# A helical minibinder on an N-acetyltransferase domain

The surface covered by the binder ran across several helices, loops and strands of an N-acetyltransferase domain-containing protein. It mixed aromatic and aliphatic side chains with glutamines and charged groups.

Target sequence: MAAEIINVSTEEQLQQALDIRKDVFVLEQKVPIDLEIDDYDRLESDAHHILIKSEGQYAATGRITYYNKDSAKMQRIAVRKPFRSKGIGRVLMMALEAQARELKLQYSVLDAQVQAEAFYRKLGYETISDEPFDDAGIPHVRMKKEL

Starting binder, a 67-residue minibinder: SLLAQIEEVAPGLNPEDRREFLRLMDEIFREHEEAIRAGADPDDAFFDFLESKRGIMRGFHEVLKRQ

In silico complex, binder last:
Amino acid sequence: MAAEIINVSTEEQLQQALDIRKDVFVLEQKVPIDLEIDDYDRLESDAHHILIKSEGQYAATGRITYYNKDSAKMQRIAVRKPFRSKGIGRVLMMALEAQARELKLQYSVLDAQVQAEAFYRKLGYETISDEPFDDAGIPHVRMKKEL
Amino acid sequence: SLLAQIEEVAPGLNPEDRREFLRLMDEIFREHEEAIRAGADPDDAFFDFLESKRGIMRGFHEVLKRQ
């Protein structure tokens, strides 16, 4: 299926991205709203948000923030339930990386579940943490890709 | 392991939240199996399954902390 990639630049587009995250993280997965929404969720912030539209519907979102002056941090990856298992997560990662390249960032950084490490290696990421670290009972590693 | 991850959270939840936690975990397992049977790319299906699991674990770890 063809997917439309939208670089969020309007309040309406930002609200669509936040609606996806609320649907997925807050309503489905029970993450408290006060932990999900933060100051990066404003157009004037340093964050850059991406929306994916598929089959006429807003299907997925993600954002980048600055990990440091040279590196993007990939965060808040959410795919609405009906759109899962269709490769949209991969499309979203590619779109976020393209945005980071437009910002002249040299690296993309993310925290991956250990079980997802192979997925990110196929996307060109390498592990940079020495040992796994825990997040909500799941072992994670930090991974980086040269853009 | 997945079972160890479930056992870290489920016993501490009140009965209503524990039922919902286990229901959500069962749902994402069934959705993953259905996606595979429908011919989804195994890597894409597994990635989305893992992301759903991570979100549910984060959400219910927080529920546990706040009760």
């Amino acid at each position: 299926m063809a997917a439309e990639i939208i670089n969020v630049s309007t309040e309406e587009q930002l609200q669509q991205a936040l609606d996806i995250r609320k649907d997925v993280f807050v309503l489905e997965q029970k993450v408290p709203i006060d932990l999900e929404i933060d100051d990066y969720d404003r157009l004037e912030s340093d964050a850059h948000h991406i929306l994916i539209k598929s089959e006429g519907q807003y299907a997925a979102t993600g954002r980048i923030t600055y990990y440091n002056k040279d590196s993007a941090k990939m965060q808040r990856i959410a795919v609405r339930k009906p759109f899962r298992s269709k490769g949209i997560g991969r499309v979203l990662m590619m779109a976020l990386e393209a945005q980071a390249r437009e910002l002249k960032l040299q690296y993309s950084v993310l925290d991956a579940q250990v079980q997802a490490e192979a997925f990110y290696r196929k996307l060109g990421y390498e592990t940079i943490s020495d040992e796994p670290f825990d997040d909500a009972g799941i072992p994670h590693v930090r991974m980086k890709k040269e853009l | 392991s997945l079972l160890a991850q479930i056992e870290e959270v489920a016993p501490g939840l009140n009965p209503e939240d524990r039922r919902e936690f286990l229901r959500l975990m069962d749902e994402i397992f069934r959705e993953h199996e259905e996606a595979i049977r429908a011919g989804a790319d195994p890597d894409d299906a597994f990635f989305d399954f893992l992301e759903s699991k991570r979100g549910i674990m984060r959400g219910f770890h927080e529920v546990l902390k706040r009760q």

All structures and effects on binding described here were a prediction model's guesses, presumably reasonable but not measured. Each trial mutated the baseline, the best binder so far.

## The first and third helices

Trial 1 made Q5L+E51N+K53Y. Binder Q5 had grazed target G137, I138 and P139, while binder E51 and K53 hydrogen-bonded to target Q113 and Q115, respectively. With the starting design as the baseline, the mutations raised predicted affinity. Both new side chains at 5 and 53 packed against target I138, while binder N51 made only glancing contacts. Covering an exposed isoleucine probably outweighed the lost hydrogen bonds, though no mutation was tested alone. This became the baseline.

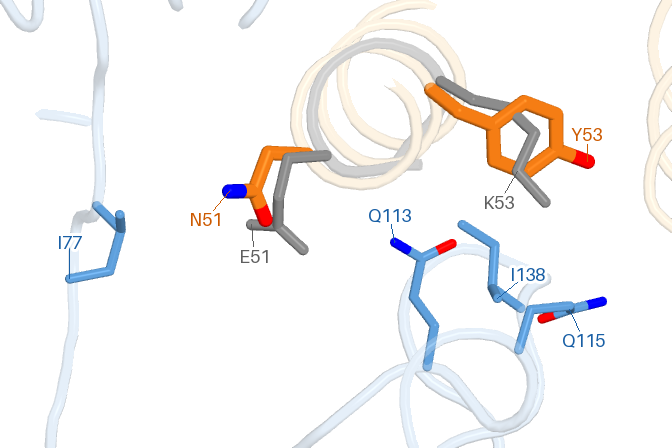
K53Y and E51N near target I77, Q113, Q115 and I138, with old side chains gray, new ones orange and target residues blue. Here and below, any dashes link polar atoms that lie close in one sampled model; the text goes by what most predictions agree on, which may be fewer bonds.

Trial 2 made A45L+F46N+F47E. Binder A45 had brushed target S85, F46 had rested on target Q115, and F47 had packed against target I77, G89, F119 and Y120. Relative to the baseline, the variant was predicted to bind far worse. The model could not place it reliably. Removing two rings and offering a carboxylate to a hydrophobic pocket were plausible causes.

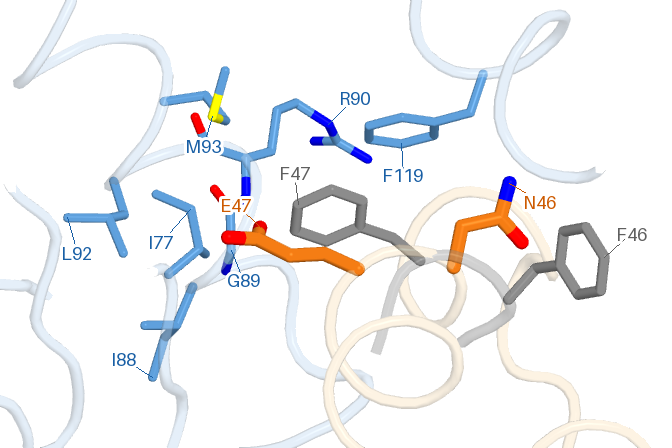
F47E and F46N, overlaid on the earlier pose, near target I77, M93 and F119.

Trial 3 made F47K+R66K. Binder F47 had filled that pocket, and R66 had lain against target P32 and formed a salt bridge with target D34. Per the model, the pair probably impaired recognition severely. Again no trustworthy pose emerged. Lysine preserved the charge at 66, so suspicion fell mainly on 47, where neither charge seemed to replace a ring.

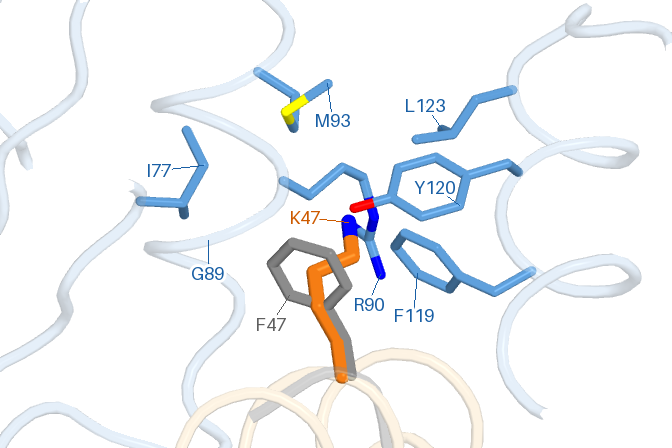
F47K, overlaid on the earlier pose, near target I77, F119 and Y120.

Trial 4 made E31Y+A35I+G55Y. Binder E31 had paired with target K81, A35 had grazed target S85, and G55 had skimmed target Q29 and V31. The predicted verdict on binding was much worse. Binder Y55 packed against target V24, F25 and E28 and hydrogen-bonded to the target I77 backbone, but binder Y31 held no lasting contact and I35 still only grazed. Binder L5 and E20 lost their hold on target I138 and K30, suggesting that the added bulk displaced the helices.

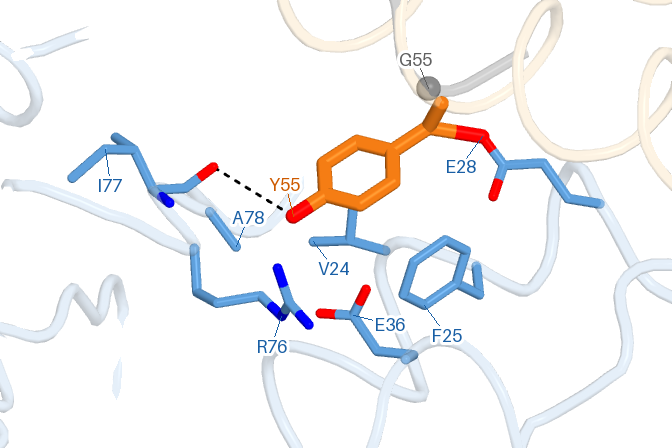
G55Y near target V24, F25, E28 and I77.

Trial 5 made F47H+L50Y+Y53L. Binder F47 had occupied the pocket and Y53 had covered target I138; binder L50 had packed on target Q113, Q115 and A116, its backbone hydrogen-bonded to the first. Predicted affinity fell far below the baseline, and no credible complex was found. Histidine may have been too polar for the pocket, or tyrosine too large at 50.

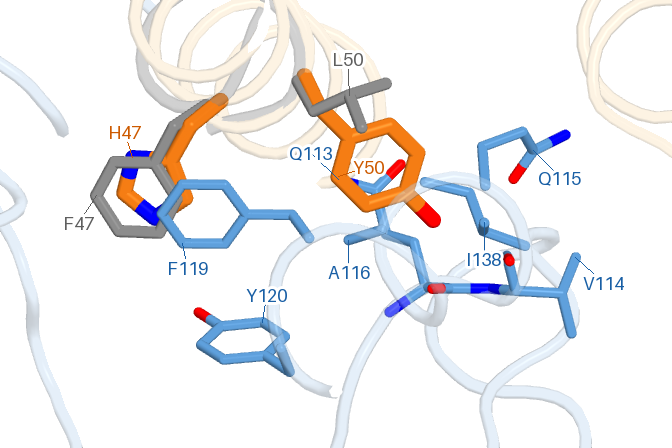
L50Y and F47H, overlaid on the earlier pose, near target Q113, A116, F119 and Y120.

## Around target K30 and H140

Trial 6 made L2K+F60I+R66Q. Binder L2 had leaned on target Q115, F60 on target K30, and R66 on target P32 and D34. The variant was expected to bind far worse than the baseline. Binder K2 and I60 kept no stable contact, and Q66 merely brushed target P32. Contacts gained elsewhere apparently could not repay the lost packing and ion pair.

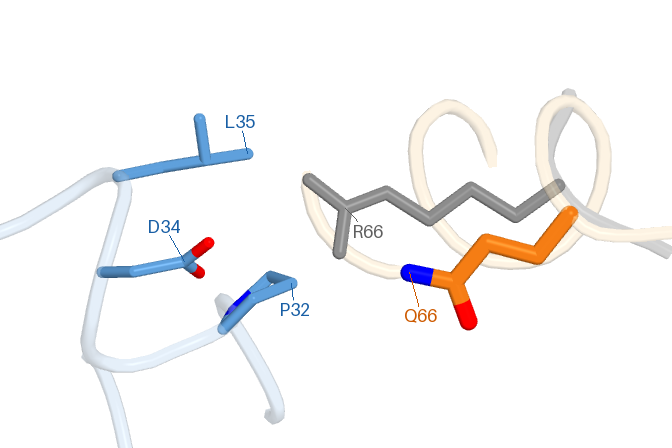
R66Q near target P32, D34 and L35.

Trial 7 made L24H+R54T. Binder L24 had packed on target K30. Binder R54 had packed on target Q113 and I138, paired with target D135 and hydrogen-bonded to target H140. Per the model, the mutations probably impaired recognition. Binder H24 only grazed target E28, while binder T54 bonded to target Q113 and still touched I138. Lost cover on the target's lysine, or too short a reach toward its histidine, could have been responsible.

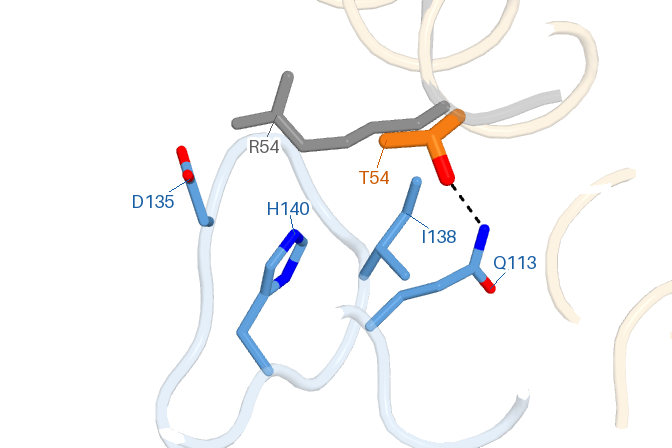
R54T near target Q113, D135, I138 and H140.

Trial 8 made D48Q+R54Y. Binder D48 had lain against target R84 and hydrogen-bonded to the target S85 backbone; binder R54 had bridged target D135 and H140. Binding, as computed, worsened. Binder Y54 packed broadly and bonded to target D135, but the hydrogen bonds to target H140 and S85 disappeared, as did one from binder S52 to target R84. Extra packing seemed a poor exchange for these polar links.

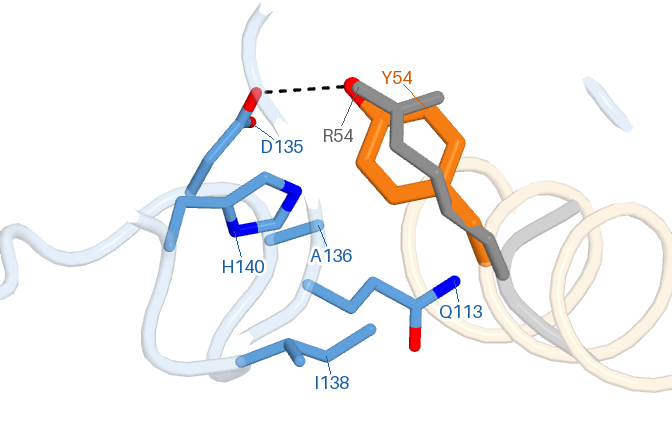
R54Y near target D135, A136, I138 and H140.

Trial 9 made D44N+L50F+R54M. Binder D44 had touched target G87 and paired with target R90, L50 had sat against target Q113, Q115 and A116, and R54 had reached target D135 and H140. Against the baseline, modelled affinity dropped sharply. Binder N44 lost the salt bridge, F50 settled on target A116 and F119, and M54 moved toward target Y120. Binder D43 also parted from target K122. The helix had probably shifted, at the expense of its charge pairs.

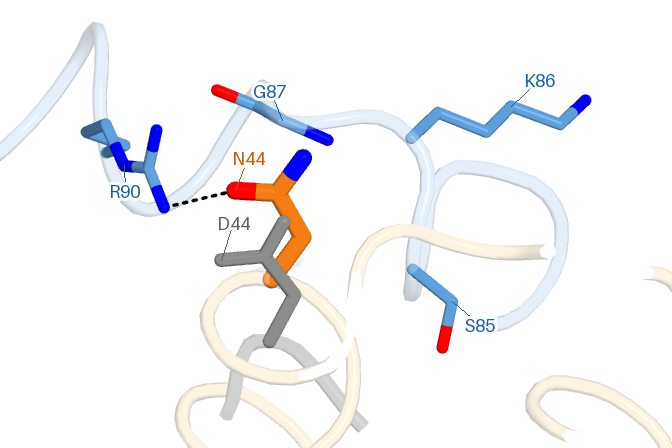
D44N near target S85, G87 and R90.

## The later turns of the third helix

Trial 10 made G55D+I56G. Binder G55 had lightly touched target Q29 and V31, and binder I56 had packed on target Q29. The variant was predicted to bind far worse than the baseline and had no dependable pose. Aspartate may have crowded a close approach, as tyrosine may have earlier, while the new glycine removed packing and could have loosened the helix.

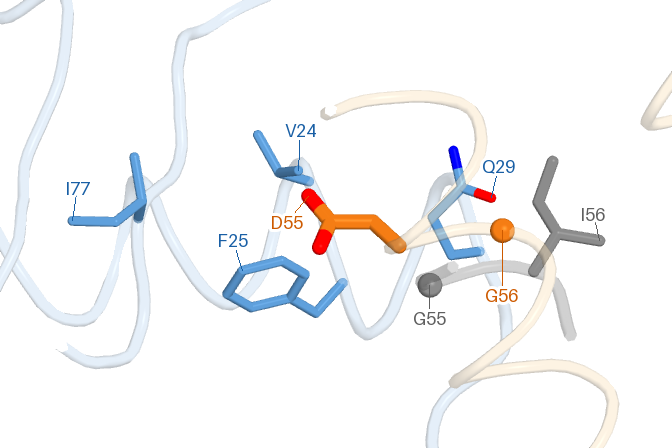
G55D and I56G near target V24, F25, Q29 and I77.

Trial 11 made R54E+V63I. Binder R54 had paired with target D135 and bonded to target H140, whereas binder V63 had no persistent partner. Per the model, the pair probably enhanced recognition. Binder E54 kept the H140 bond and the packing on target I138, despite lying near the like-charged target D135. Binder R58 took over that salt bridge, leaving target E36 and an unfavorable approach to target R76. This relay may have explained the gain, although binder I63, now grazing target K30, could have contributed. The variant became the baseline.

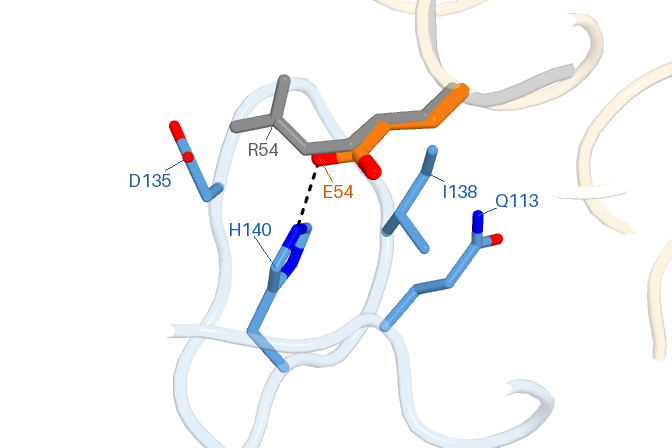
R54E near target Q113, D135, I138 and H140.

Trial 12 made A40V+R66L. Binder A40 had skimmed target S85, and binder R66 had engaged target P32 and D34. The computed verdict was weaker binding. Binder V40 packed on the serine, but L66 held nothing steadily. Losing the terminal salt bridge was the likeliest cost.

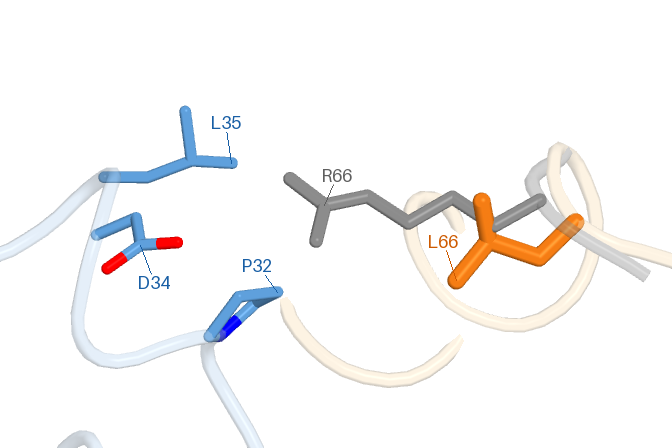
R66L near target P32, D34 and L35.

## The rim of the site

Trial 13 made E27F+E31F+N51S. Binder E27 and E31 had both paired with target K81, and binder N51 had brushed target Q29, I77 and Q113. Predicted affinity ended far below the baseline. Binder F27 and F31 packed on target K81 and R84, respectively, while binder S51 remained marginal. These basic residues apparently preferred carboxylates to rings.

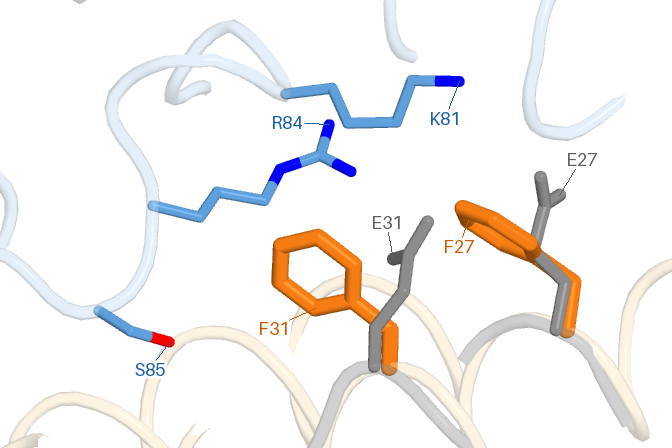
E31F and E27F near target K81, R84 and S85.

Trial 14 made L2Q+I56L+G59Y. Binder L2 had packed on target Q115 and binder I56 on target Q29; binder G59 had skimmed target Q29, K30 and V31. The variant was expected to bind much worse than the baseline. Binder Q2 and L56 made only faint contact. Binder Y59 packed on target K30, which lost its salt bridge to binder E20, suggesting that the ring intruded on an established pairing.

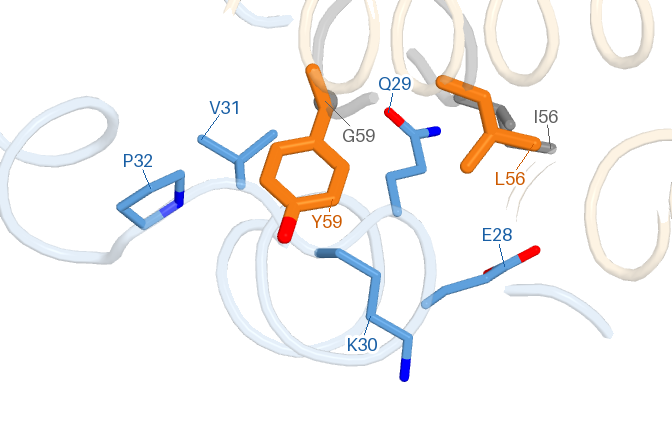
G59Y and I56L near target Q29, K30 and V31.

Trial 15 made L2I+E27D+I63R. Binder L2 had rested on target Q115, E27 had paired with target K81, and I63 had grazed target K30. Per the model, recognition probably stayed intact. Binder I2 and R63 made much the same contacts as before. The shorter binder D27 lost its partner, perhaps offset by a new salt bridge from binder E31 to target R84. The baseline was retained.

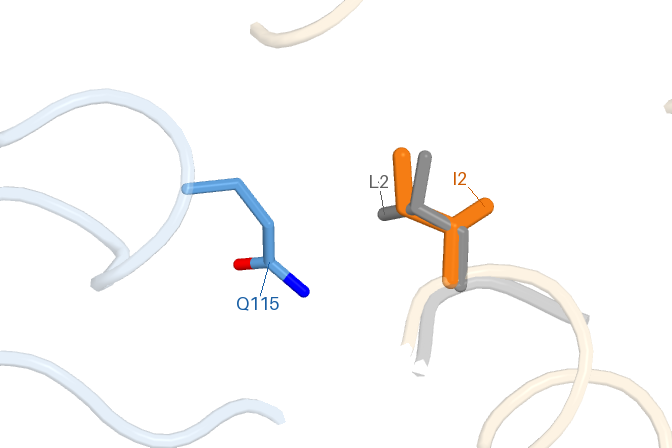
L2I beside target Q115.

## Target Q113 to Q115 and the A136 loop

Trial 16 made N51S+R58Y+F60Y. Binder N51 had made light contacts, R58 had paired with target D135 and packed on target A136, and F60 had covered target K30. Binding worsened in the prediction. Binder Y58 exchanged the salt bridge for packing on target V31 and A136, while binder S51 and Y60 changed little. The lost ion pair was a candidate cause, but the contacts did not settle it.

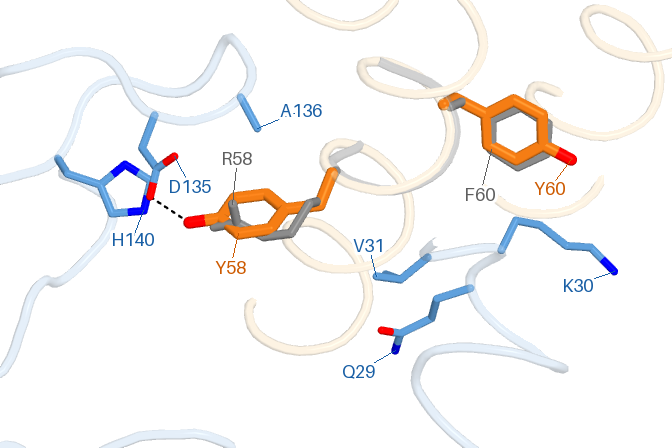
R58Y and F60Y near target K30, V31, D135 and A136.

Trial 17 made L5F+E54D. Binder L5 and E54 had both packed on target I138, and the glutamate had bonded to target H140. The mutations lowered predicted affinity from the baseline. Binder F5 moved onto target V114, Q115 and P139, binder D54 turned to target Q113, and binder R58 lost its salt bridge. Uncovering target I138 and falling short of target H140 probably both mattered.

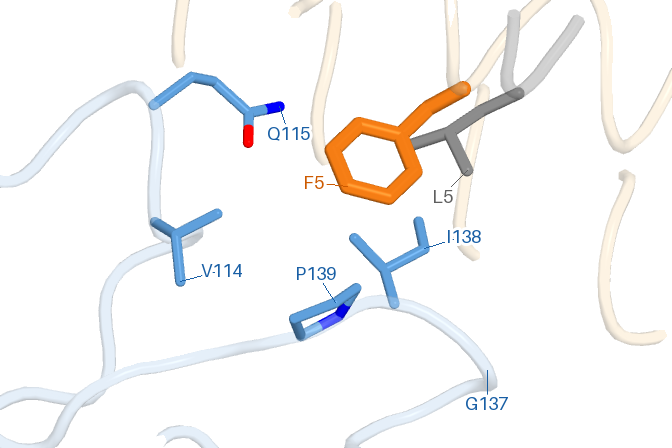
L5F near target V114, Q115, I138 and P139.

Trial 18 made L2N+L50I+R58Y. Binder L2 had touched target Q115, L50 had sat on target Q113, Q115 and A116, and R58 had engaged target D135 and A136. The variant was predicted to bind about as well as the baseline, which was kept. Binder N2 hydrogen-bonded to target Q115, I50 reproduced leucine's contacts, and Y58 again packed on target V31 and A136. R58Y thus appeared tolerable, unless new contacts, such as binder D41 with target R90, masked a cost.

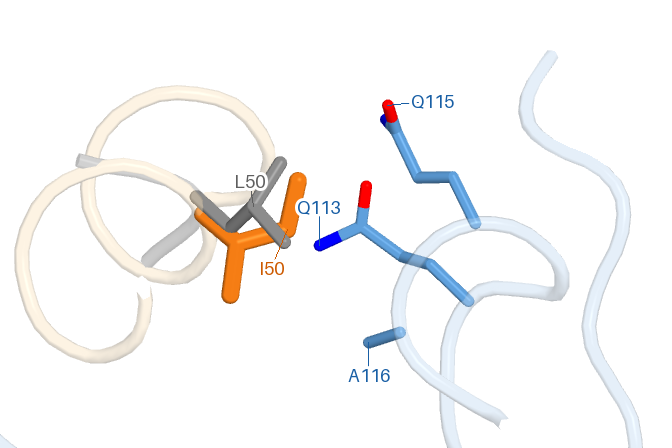
L50I near target Q113, Q115 and A116.

## The interface as a whole

The best design came from trial 11 and carried Q5L+E51N+K53Y+R54E+V63I. It was predicted to bind far better than the starting binder, with a confidently modelled interface.

Final binder: SLLALIEEVAPGLNPEDRREFLRLMDEIFREHEEAIRAGADPDDAFFDFLNSYEGIMRGFHEILKRQ

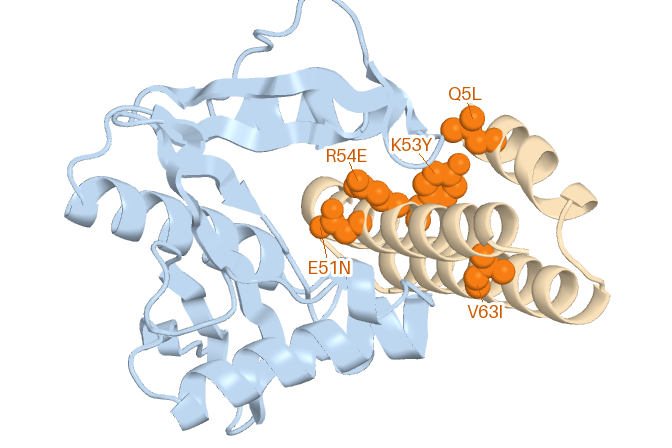
The final complex, with the target pale blue, the binder pale orange and side chains that differ from the start as orange spheres.

Because mutations came in groups, each positional preference remained an inference. The predictions favored phenylalanine at binder 47, in the pocket of target I77, F119 and Y120, and a branched aliphatic residue at binder 50. They favored covering target I138 with binder L5, Y53 and M57, and packing binder I56 and F60 against target Q29 and K30. At binder 54, glutamate fared best, reaching target H140 while binder R58 paired with target D135.

Around this core, the predictions favored complementary charge: binder acids at 20, 31, 43, 44 and 48 facing target K30, K81, K122, R90 and R84, respectively, and arginine at binder 66 facing target D34. Binder positions 2, 27, 58 and 63 accepted some substitutions. The changes to avoid were polar or charged residues at binder 47, rings at 31 and 50, shorter side chains at 54 and 66, and added bulk at glycines 55 and 59.